# A nanobody interface on a T9SS type A sorting domain-containing protein

The target is a bacterial T9SS type A sorting domain-containing protein, possibly a single domain of it.

Target sequence: MTYQFVPYACDSTWMITSTREIDKEKVKIYPNPTNEMVHIDGINTDVEYQLYSLSSQIIKQGTTTNKAIDLENAGFFILKVKVDGKWIIKSVVKIE

The binding site combines a hydrophobic strand surface, a serine-rich loop and a charged helix. The binder is a 112-residue nanobody.

Starting sequence: EVQLVESGGGLVQAGGSLRLSCVASGIEDPLEMMAWYRQPPGNERDWVATIYKSKTAYADSVKGRFTVSRDNAKNTLYLQMNSLEPEDTATYYCWDALHDIWGQGTLVTVSS

Modelled complex:
């Protein structure tokens, strides 16, 4: 039987609702807050990133090293990372 | 695929108020970080306000007069502009950080 013969083949057989949302939730940023650098869990290799201030300025960008990003100044930042070809956004707080 | 459309611009007297809207369409993911910018005639585009979740930030020139907010159910970003001054005259743009896209802009003219 192919998917075309089941009345709900595309819907009921291979329905994967929320898979993309689960992938986002598996990517974690830690420690948060941090006093030094932030690490990214849930990725297999280093990823592209853009670090923004709340004034929407790019503070730092590039590719992570050892799945981590060194935060130079204390503050609240918004981190864009590209995982599996898709950008996601996380918040990061650096103290000290 | 994601598009941003600003509206609500117009002519207003100094001291007046105006509310801008930015409607997002083509959304598959929640828009988290968004911002308003403005470009005065003959000048560069300047940052005005940012919203990320419940956090907001404002340029010094607009603090206390402008309020950014959003309605996630309507995928709409707002800029409430009070106590308008002639120097607020500009084309106002919204920006979505996740997709790095801009709207077409809406013109605000504040007369003295």
């Amino acid at each position: 039987m192919t998917y075309q013969f089941v009345p709900y083949a595309c819907d009921s057989t291979w329905m994967i609702t929320s898979t993309r949302e689960i992938d986002k939730e598996k990517v974690k940023i830690y420690p948060n807050p941090t006093n030094e650098m932030v690490h990214i869990d849930g990725i297999n290799t280093d990823v592209e990133y853009q670090l923004y201030s709340l004034s929407s300025q790019i503070i730092k960008q590039g590719t992570t090293t050892n799945k981590a990003i060194d935060l130079e100044n204390a503050g609240f930042f918004i981190l864009k990372v590209k995982v599996d070809g898709k950008w996601i956004i996380k918040s990061v707080v650096k103290i000290e | 695929e994601v598009q941003l459309v600003e509206s609500g611009g117009g002519l207003v007297q100094a001291g007046g108020s105006l509310r801008l809207s930015c409607v997002a369409s083509g959304i598959e993911d929640p828009l988290e970080m968004m911002a308003w910018y403005r470009q005065p005639p003959g000048n560069e585009r300047d940052w005005v306000a940012t919203i990320y979740k419940s956090k907001t930030a404002y340029a010094d020139s607009v603090k206390g007069r402008f309020t950014v907010s959003r309605d996630n159910a309507k995928n709409t970003l707002y800029l409430q502009m009070n106590s308008l001054e002639p120097e607020d005259t500009a084309t106002y743009y919204c920006w979505d950080a996740l997709h790095d896209i801009w709207g077409q802009g809406t013109l605000v003219t504040v007369s003295s």

Residues are numbered sequentially along each chain, rather than by an antibody scheme. All structures and binding effects are computed and would need experiments to confirm them. Mutations are always in the binder, and each variant is built from and compared with the working design, the best so far.

## The CDR1 and CDR3 contacts

The first variant changes Asp29 to Tyr, Trp95 to Tyr and Asp100 to Ser, and ranks far lower. In the starting design, Asp29 of CDR1 forms salt bridges with target Lys24 and Lys86. In CDR3, Trp95 rests against target Tyr52 and Ser56, while Asp100 grazes target Lys80. The variant has no reliable placement, possibly because it loses both charge pairing and aromatic surface.

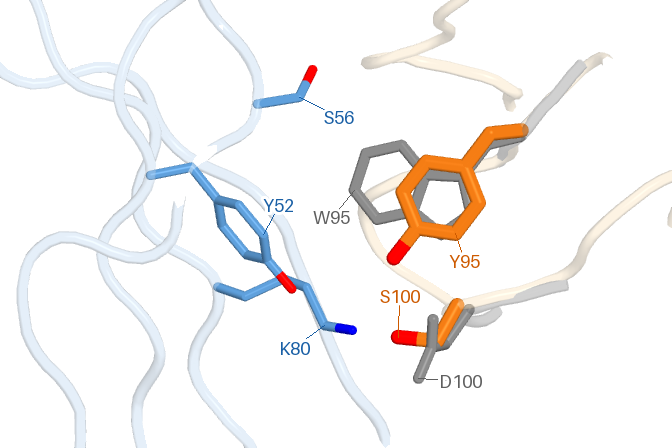
Trp95 to Tyr and Asp100 to Ser are overlaid on the earlier pose near target Tyr52, Ser56 and Lys80, with old side chains gray, new ones orange and target residues blue. Throughout, dashed lines are the polar contacts of just the one model drawn; the description keeps to bonds found in a majority of the models.

## CDR2 and the hydrophobic strands

With Tyr52 to Gln and Ala97 to Tyr, the modelled interaction gets much weaker. Binder Tyr52, in CDR2, lies against target Phe76, Ile78, Ile89 and Ser91 and hydrogen-bonds to the Ser91 backbone. The backbone of Ala97, in CDR3, bonds to target Lys80. No dependable pose remains. Glutamine probably covers the hydrophobic patch poorly, and tyrosine may crowd position 97.

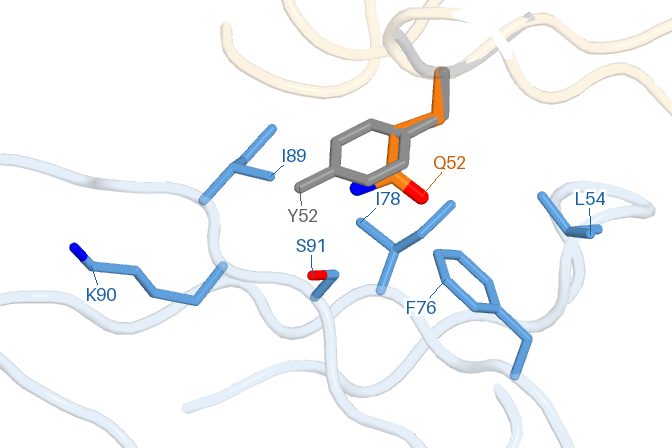
Tyr52 to Gln is overlaid on the earlier pose beside target Phe76, Ile78 and Ile89.

Pro30 to Ile, Thr50 to Ser and Tyr52 to Leu together rank far lower. Pro30 of CDR1 has no steady contact, but Thr50 of CDR2 nestles against target Leu54 and hydrogen-bonds to its backbone and to target Ser56. Serine keeps a hydroxyl without the methyl group, and leucine lacks a flat ring. Either could explain the uncertain placement.

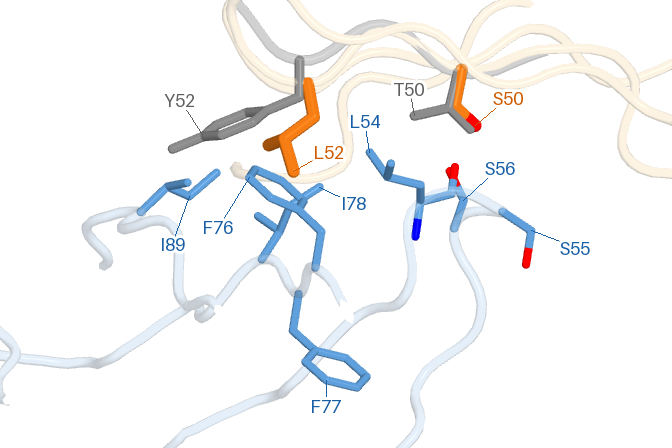
Tyr52 to Leu and Thr50 to Ser are overlaid near target Leu54, Ser56 and Phe76.

Combining Pro30 to Gly, Tyr52 to Asp and Ala97 to Ser greatly weakens the modelled interaction. The binder finds no settled position. Aspartate puts a charge where the ring met nonpolar target side chains, which is probably costly, and glycine may loosen CDR1.

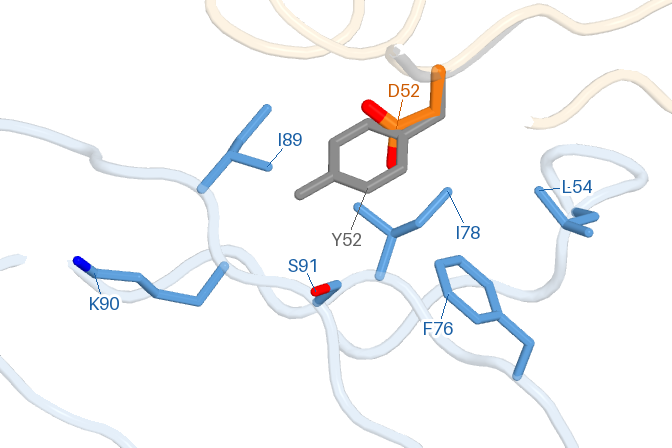
Tyr52 to Asp is overlaid against target Phe76, Ile78 and Ile89.

The variant with Lys53 to Glu, Ala57 to Asp and Ala97 to Gly ranks higher and becomes the working design. In CDR2, position 53 still has no steady contact, and Asp57 leans on target Leu54 as alanine did. Gly97 keeps the backbone bond to target Lys80, while binder Asp29 loses its salt bridge with target Lys24. These contacts do not explain the gain.

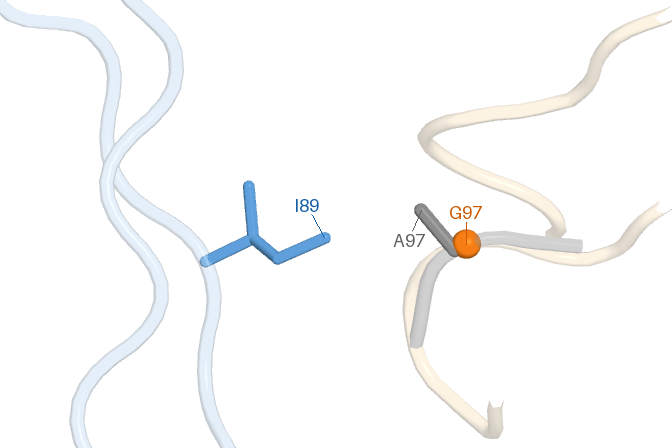
Ala97 to Gly is shown near target Ile89.

Glu32 to Gln, Tyr52 to Gln and Asp57 to Thr make the modelled interaction much weaker. Glu32 of CDR1 forms a salt bridge with target Lys24, which a neutral amide cannot preserve. The variant also gives up the ring at 52 and alters a contact with target Leu54, and its placement is unresolved.

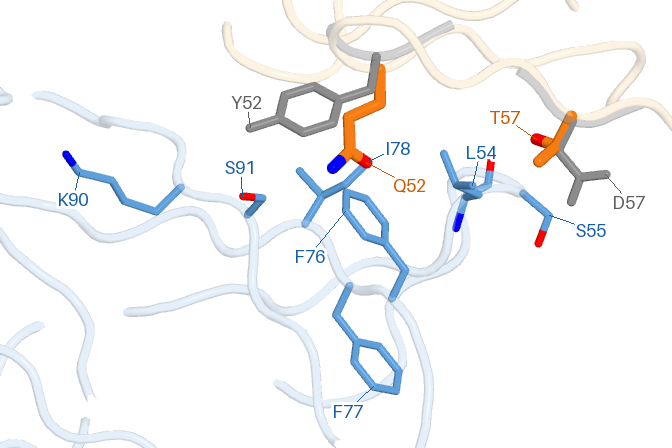
Tyr52 to Gln and Asp57 to Thr are overlaid near target Leu54, Phe76 and Ile78.

A variant carrying Thr50 to Ile, Tyr52 to His and Asp57 to Ala ranks far lower. It yields no trustworthy pose. Isoleucine lacks threonine's hydrogen-bonding hydroxyl, and histidine, though aromatic, may be too small and polar for the strand surface. Alanine at 57 merely restores the starting residue.

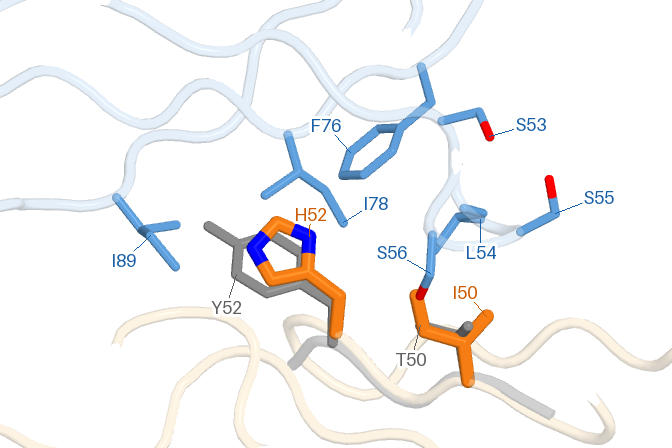
Tyr52 to His and Thr50 to Ile are overlaid near target Leu54, Ser56 and Phe76.

After Tyr52 to Asp, Lys55 to Tyr and Leu98 to Tyr, the modelled interaction is much weaker. Lys55 of CDR2 lies along target Leu54 and Phe76, and Leu98 of CDR3 fits against target Trp87, Ile88 and Ile89. The variant cannot be placed reliably, suggesting that rings at these positions do not make up for a charge at 52.

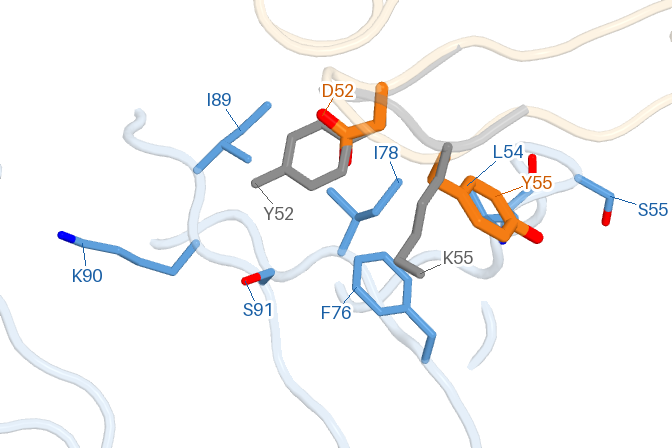
Tyr52 to Asp and Lys55 to Tyr are overlaid beside target Leu54, Phe76 and Ile78.

Pairing Thr50 to Trp with Tyr52 to His gives a far lower rank. The binding position becomes uncertain. Tryptophan may be too bulky for the place threonine occupies beside target Leu54 and Ser56, although histidine at 52 could also be responsible.

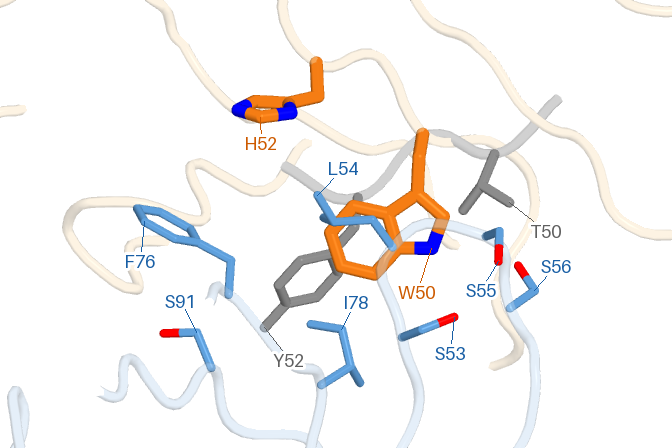
Thr50 to Trp and Tyr52 to His are shown with target Leu54, Ser56 and Phe76.

## The central contacts and their flanks

Asp29 to Ile, Lys55 to Arg and Leu98 to Ile sharply weaken the modelled interaction. Asp29 now sits near the like-charged target Glu21, so removing its charge might seem helpful, yet no credible pose emerges. Isoleucine's branching or arginine's broader tip may fit poorly, even though the mutations at 55 and 98 are conservative.

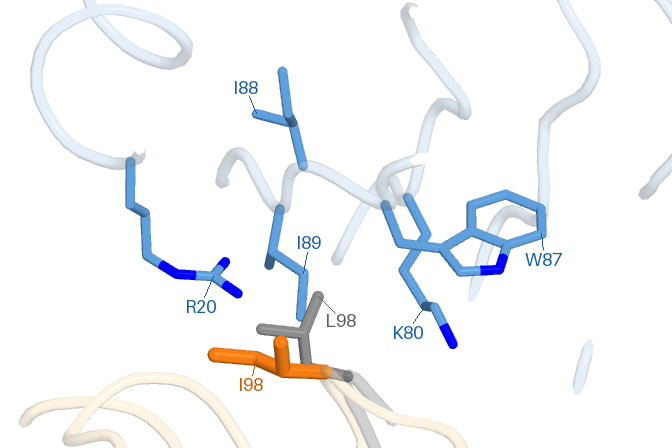
Leu98 to Ile is shown with target Trp87, Ile88 and Ile89.

The combination of Tyr52 to Asn, Lys55 to Asn and Leu98 to Met ranks far lower. Its pose is undetermined. Both asparagines offer less nonpolar surface to target Phe76 than the residues they replace, and methionine may fit less snugly against target Trp87.

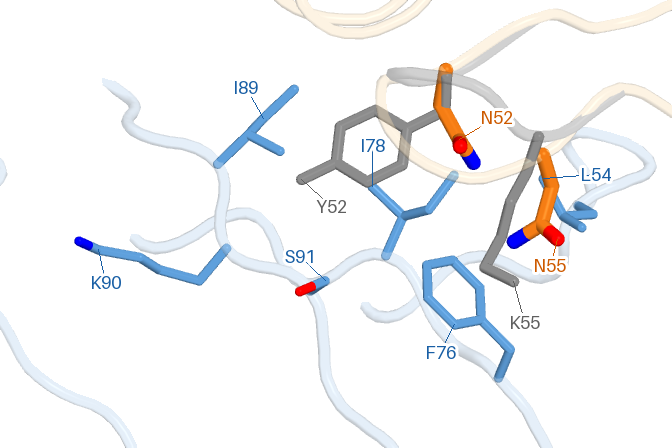
Tyr52 to Asn and Lys55 to Asn are overlaid near target Leu54, Phe76 and Ile78.

With Glu28 to Asp, Tyr52 to Phe and Ser54 to Asp, the modelled interaction gets stronger, and all three mutations enter the working design. Positions 28 (CDR1) and 54 (CDR2) have no steady contact before or after. Phe52 still covers target Phe76, Ile78, Ile89 and Ser91, without the hydrogen bond. The hydroxyl therefore appears dispensable, though the gain cannot be assigned to one mutation.

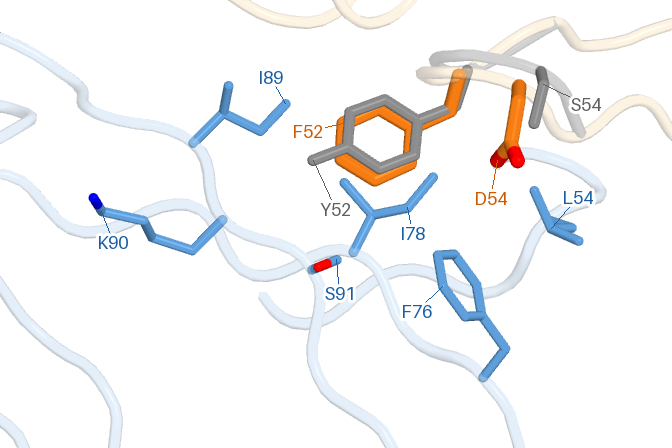
Tyr52 to Phe and Ser54 to Asp are shown with target Phe76, Ile78, Ile89 and Ser91.

Thr50 to Leu with Lys55 to Tyr ranks far lower. Both original residues touch target Leu54, and leucine cannot supply threonine's side-chain hydrogen bonding. Placement is unreliable even with Phe52 retained, which suggests that the ring alone is insufficient.

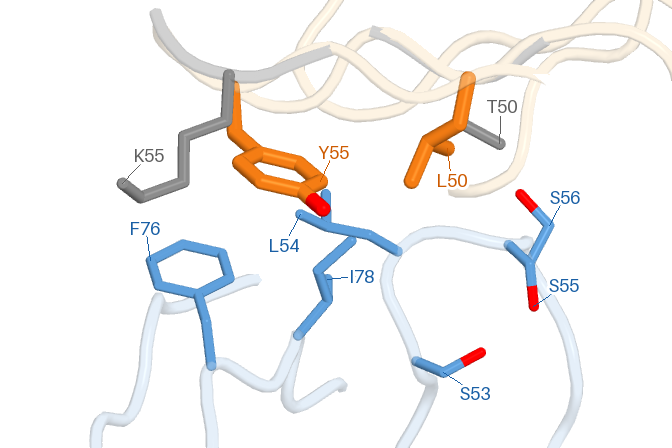
Thr50 to Leu and Lys55 to Tyr are overlaid near target Leu54, Ser56 and Phe76.

The modelled interaction gets much weaker with Phe52 to Leu and Leu98 to Met. Phe52 spans the hydrophobic patch, while Leu98 now meets target Trp87 and Ile88 and bonds through its backbone to target Lys80. Both replacements are nonpolar, yet no pose is well supported, so shape probably matters as well as hydrophobicity.

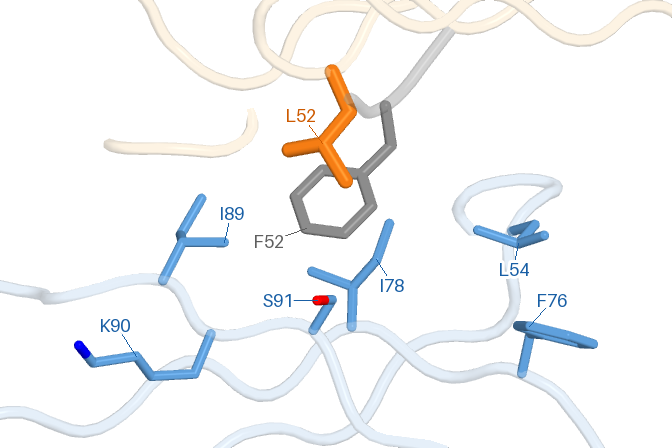
Phe52 to Leu is shown against target Phe76, Ile78 and Ile89.

Changing Thr50 to Gln, Asp57 to Gly and Leu98 to Phe produces a far lower rank. The binder has no clear placement. Glutamine can hydrogen-bond but may be too long beside the target loop, glycine removes a side chain that met target Leu54, and phenylalanine adds bulk near target Trp87.

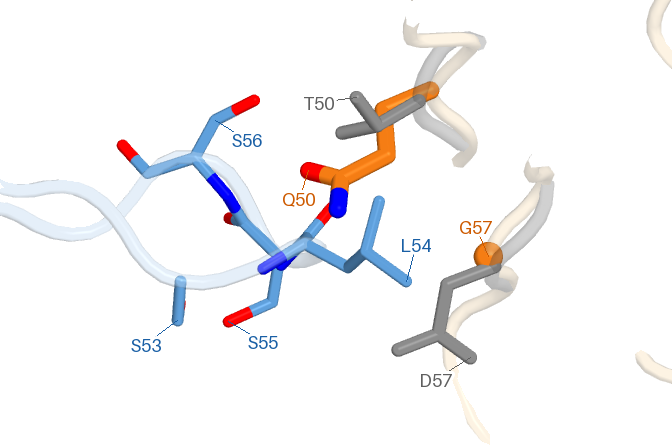
Thr50 to Gln and Asp57 to Gly are overlaid by target Ser53, Leu54, Ser55 and Ser56.

Phe52 to Gln and Gly97 to Tyr leave the modelled interaction much weaker. The binder adopts a different pose, with Gln52 only brushing target Leu54 and Phe76. Tyr97 trades the bond to target Lys80 for contacts with target Leu54, Phe76, Phe77, Ser91 and Val93, plus hydrogen bonds involving Phe77, Ser91 and Val92. These new contacts apparently do not compensate for the original arrangement.

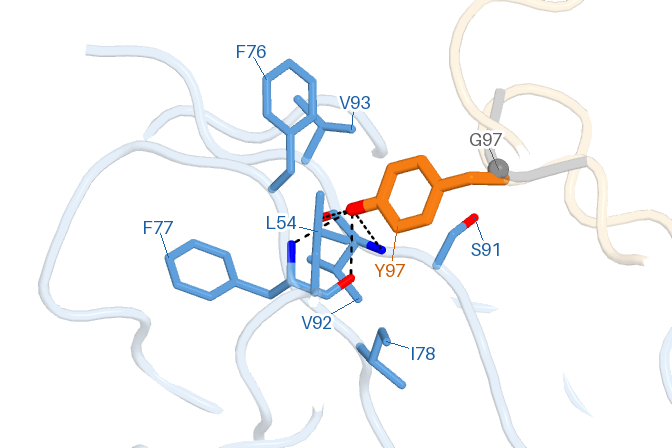
Gly97 to Tyr is shown with target Phe76, Phe77, Ser91 and Val93, with the old binder laid onto the new pose.

## CDR1 and the charged helix

Asp29 to Gly together with His99 to Tyr ranks higher, and both mutations are carried forward. Neither old residue has a steady contact at this stage. Gly29 lightly touches target Ser18 and Arg20, and Tyr99 of CDR3 grazes the same arginine. Binder Asp28 gains hydrogen bonds to target Ser18 and Arg20, perhaps because glycine lets CDR1 settle against the helix.

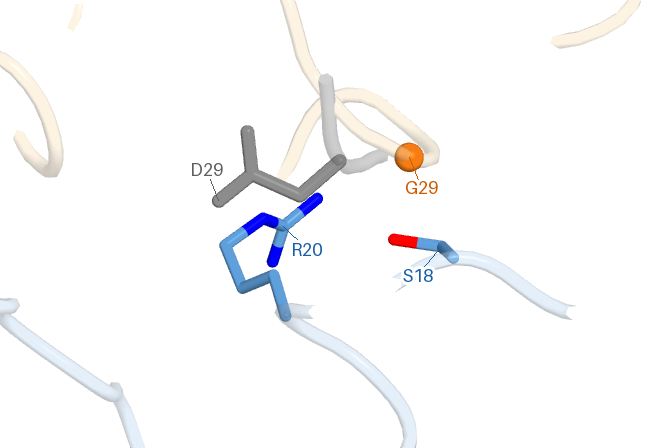
Asp29 to Gly is shown with target Ser18 and Arg20.

With Glu32 to Ile, Glu53 to Arg and Gly97 to Gln, the modelled interaction gets much weaker. Glu32 now forms salt bridges with target Arg20 and Lys24, which isoleucine cannot make. Arginine reverses a charge at the fringe of target Phe76 and Ser91, and glutamine may crowd the backbone contact with target Lys80. No convincing pose remains.

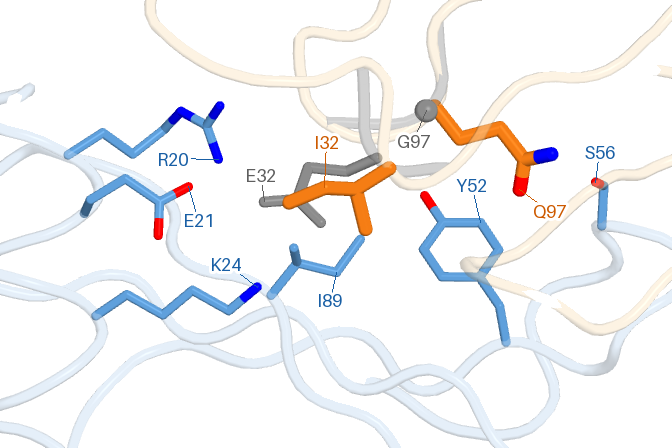
Glu32 to Ile and Gly97 to Gln are overlaid near target Arg20, Lys24 and Ile89.

Gly29 to Leu, Pro30 to Gly and Met33 to Gly, all in CDR1, rank far lower. Pro30 now rests on target Glu21 and bonds through its backbone to target Arg20, while Met33 contacts target Tyr52, Ser56, Ile78 and Ile89. The variant's placement is doubtful. Removing methionine probably leaves a gap, and the other mutations may reshape the loop.

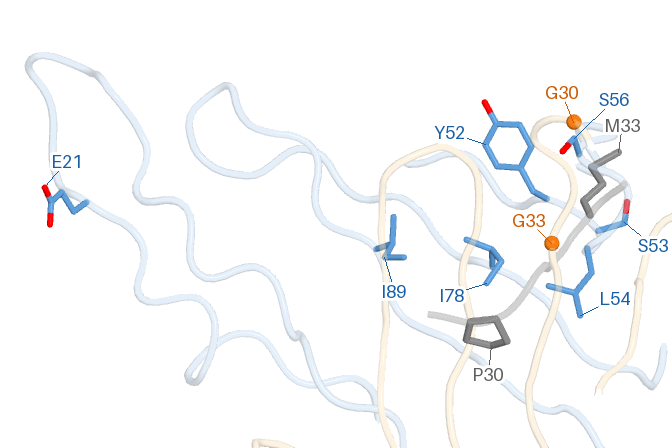
Met33 to Gly and Pro30 to Gly are shown with target Glu21, Tyr52, Ile78 and Ile89.

## The complete interface

The best design is the working design that gained Gly29 and Tyr99. It also carries Asp28, Phe52, Glu53, Asp54, Asp57 and Gly97. It ranks far higher than the starting design, and its interface is predicted with confidence.

Final sequence: EVQLVESGGGLVQAGGSLRLSCVASGIDGPLEMMAWYRQPPGNERDWVATIFEDKTDYADSVKGRFTVSRDNAKNTLYLQMNSLEPEDTATYYCWDGLYDIWGQGTLVTVSS

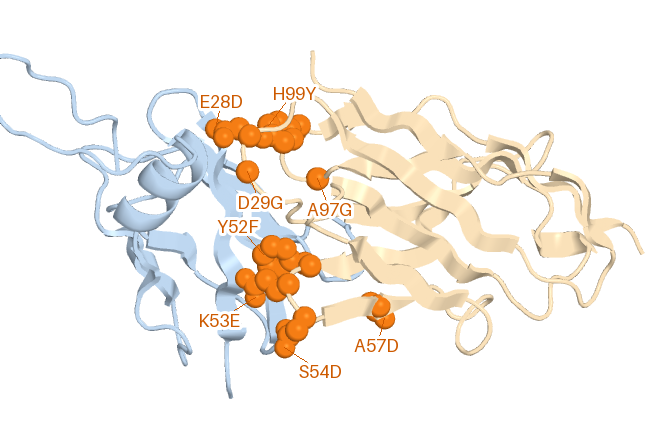
The final complex shows the target in pale blue and the binder in pale orange, with side chains that differ from the start as orange spheres.

Because every variant combines mutations, preferences at single positions are inferences. On the target's strands, the predictions favor a six-membered aromatic ring at binder position 52, covering target Phe76, Ile78 and Ile89. Binder Met33 and Leu98 extend this nonpolar contact, and Trp95 meets target Tyr52. A small residue at 97 suits the backbone bond to target Lys80.

At the target's Leu54 loop, the predictions favor binder Thr50, which combines compact shape with hydrogen bonding, supported by Lys55, Asp57 and framework Trp47. At the helix, they favor acidic binder residues: Asp28 for target Ser18 and Arg20, and Glu32 for target Arg20 and Lys24, with Gly29 and Pro30 between them.

The predictions argue against polar or aliphatic replacements for the ring at 52, bulky residues at 29 or 97, and loss of the charge at 32. They also favor leaving Thr50, Lys55 and Leu98 in place, since every variant that replaces one, even conservatively, ranks far lower.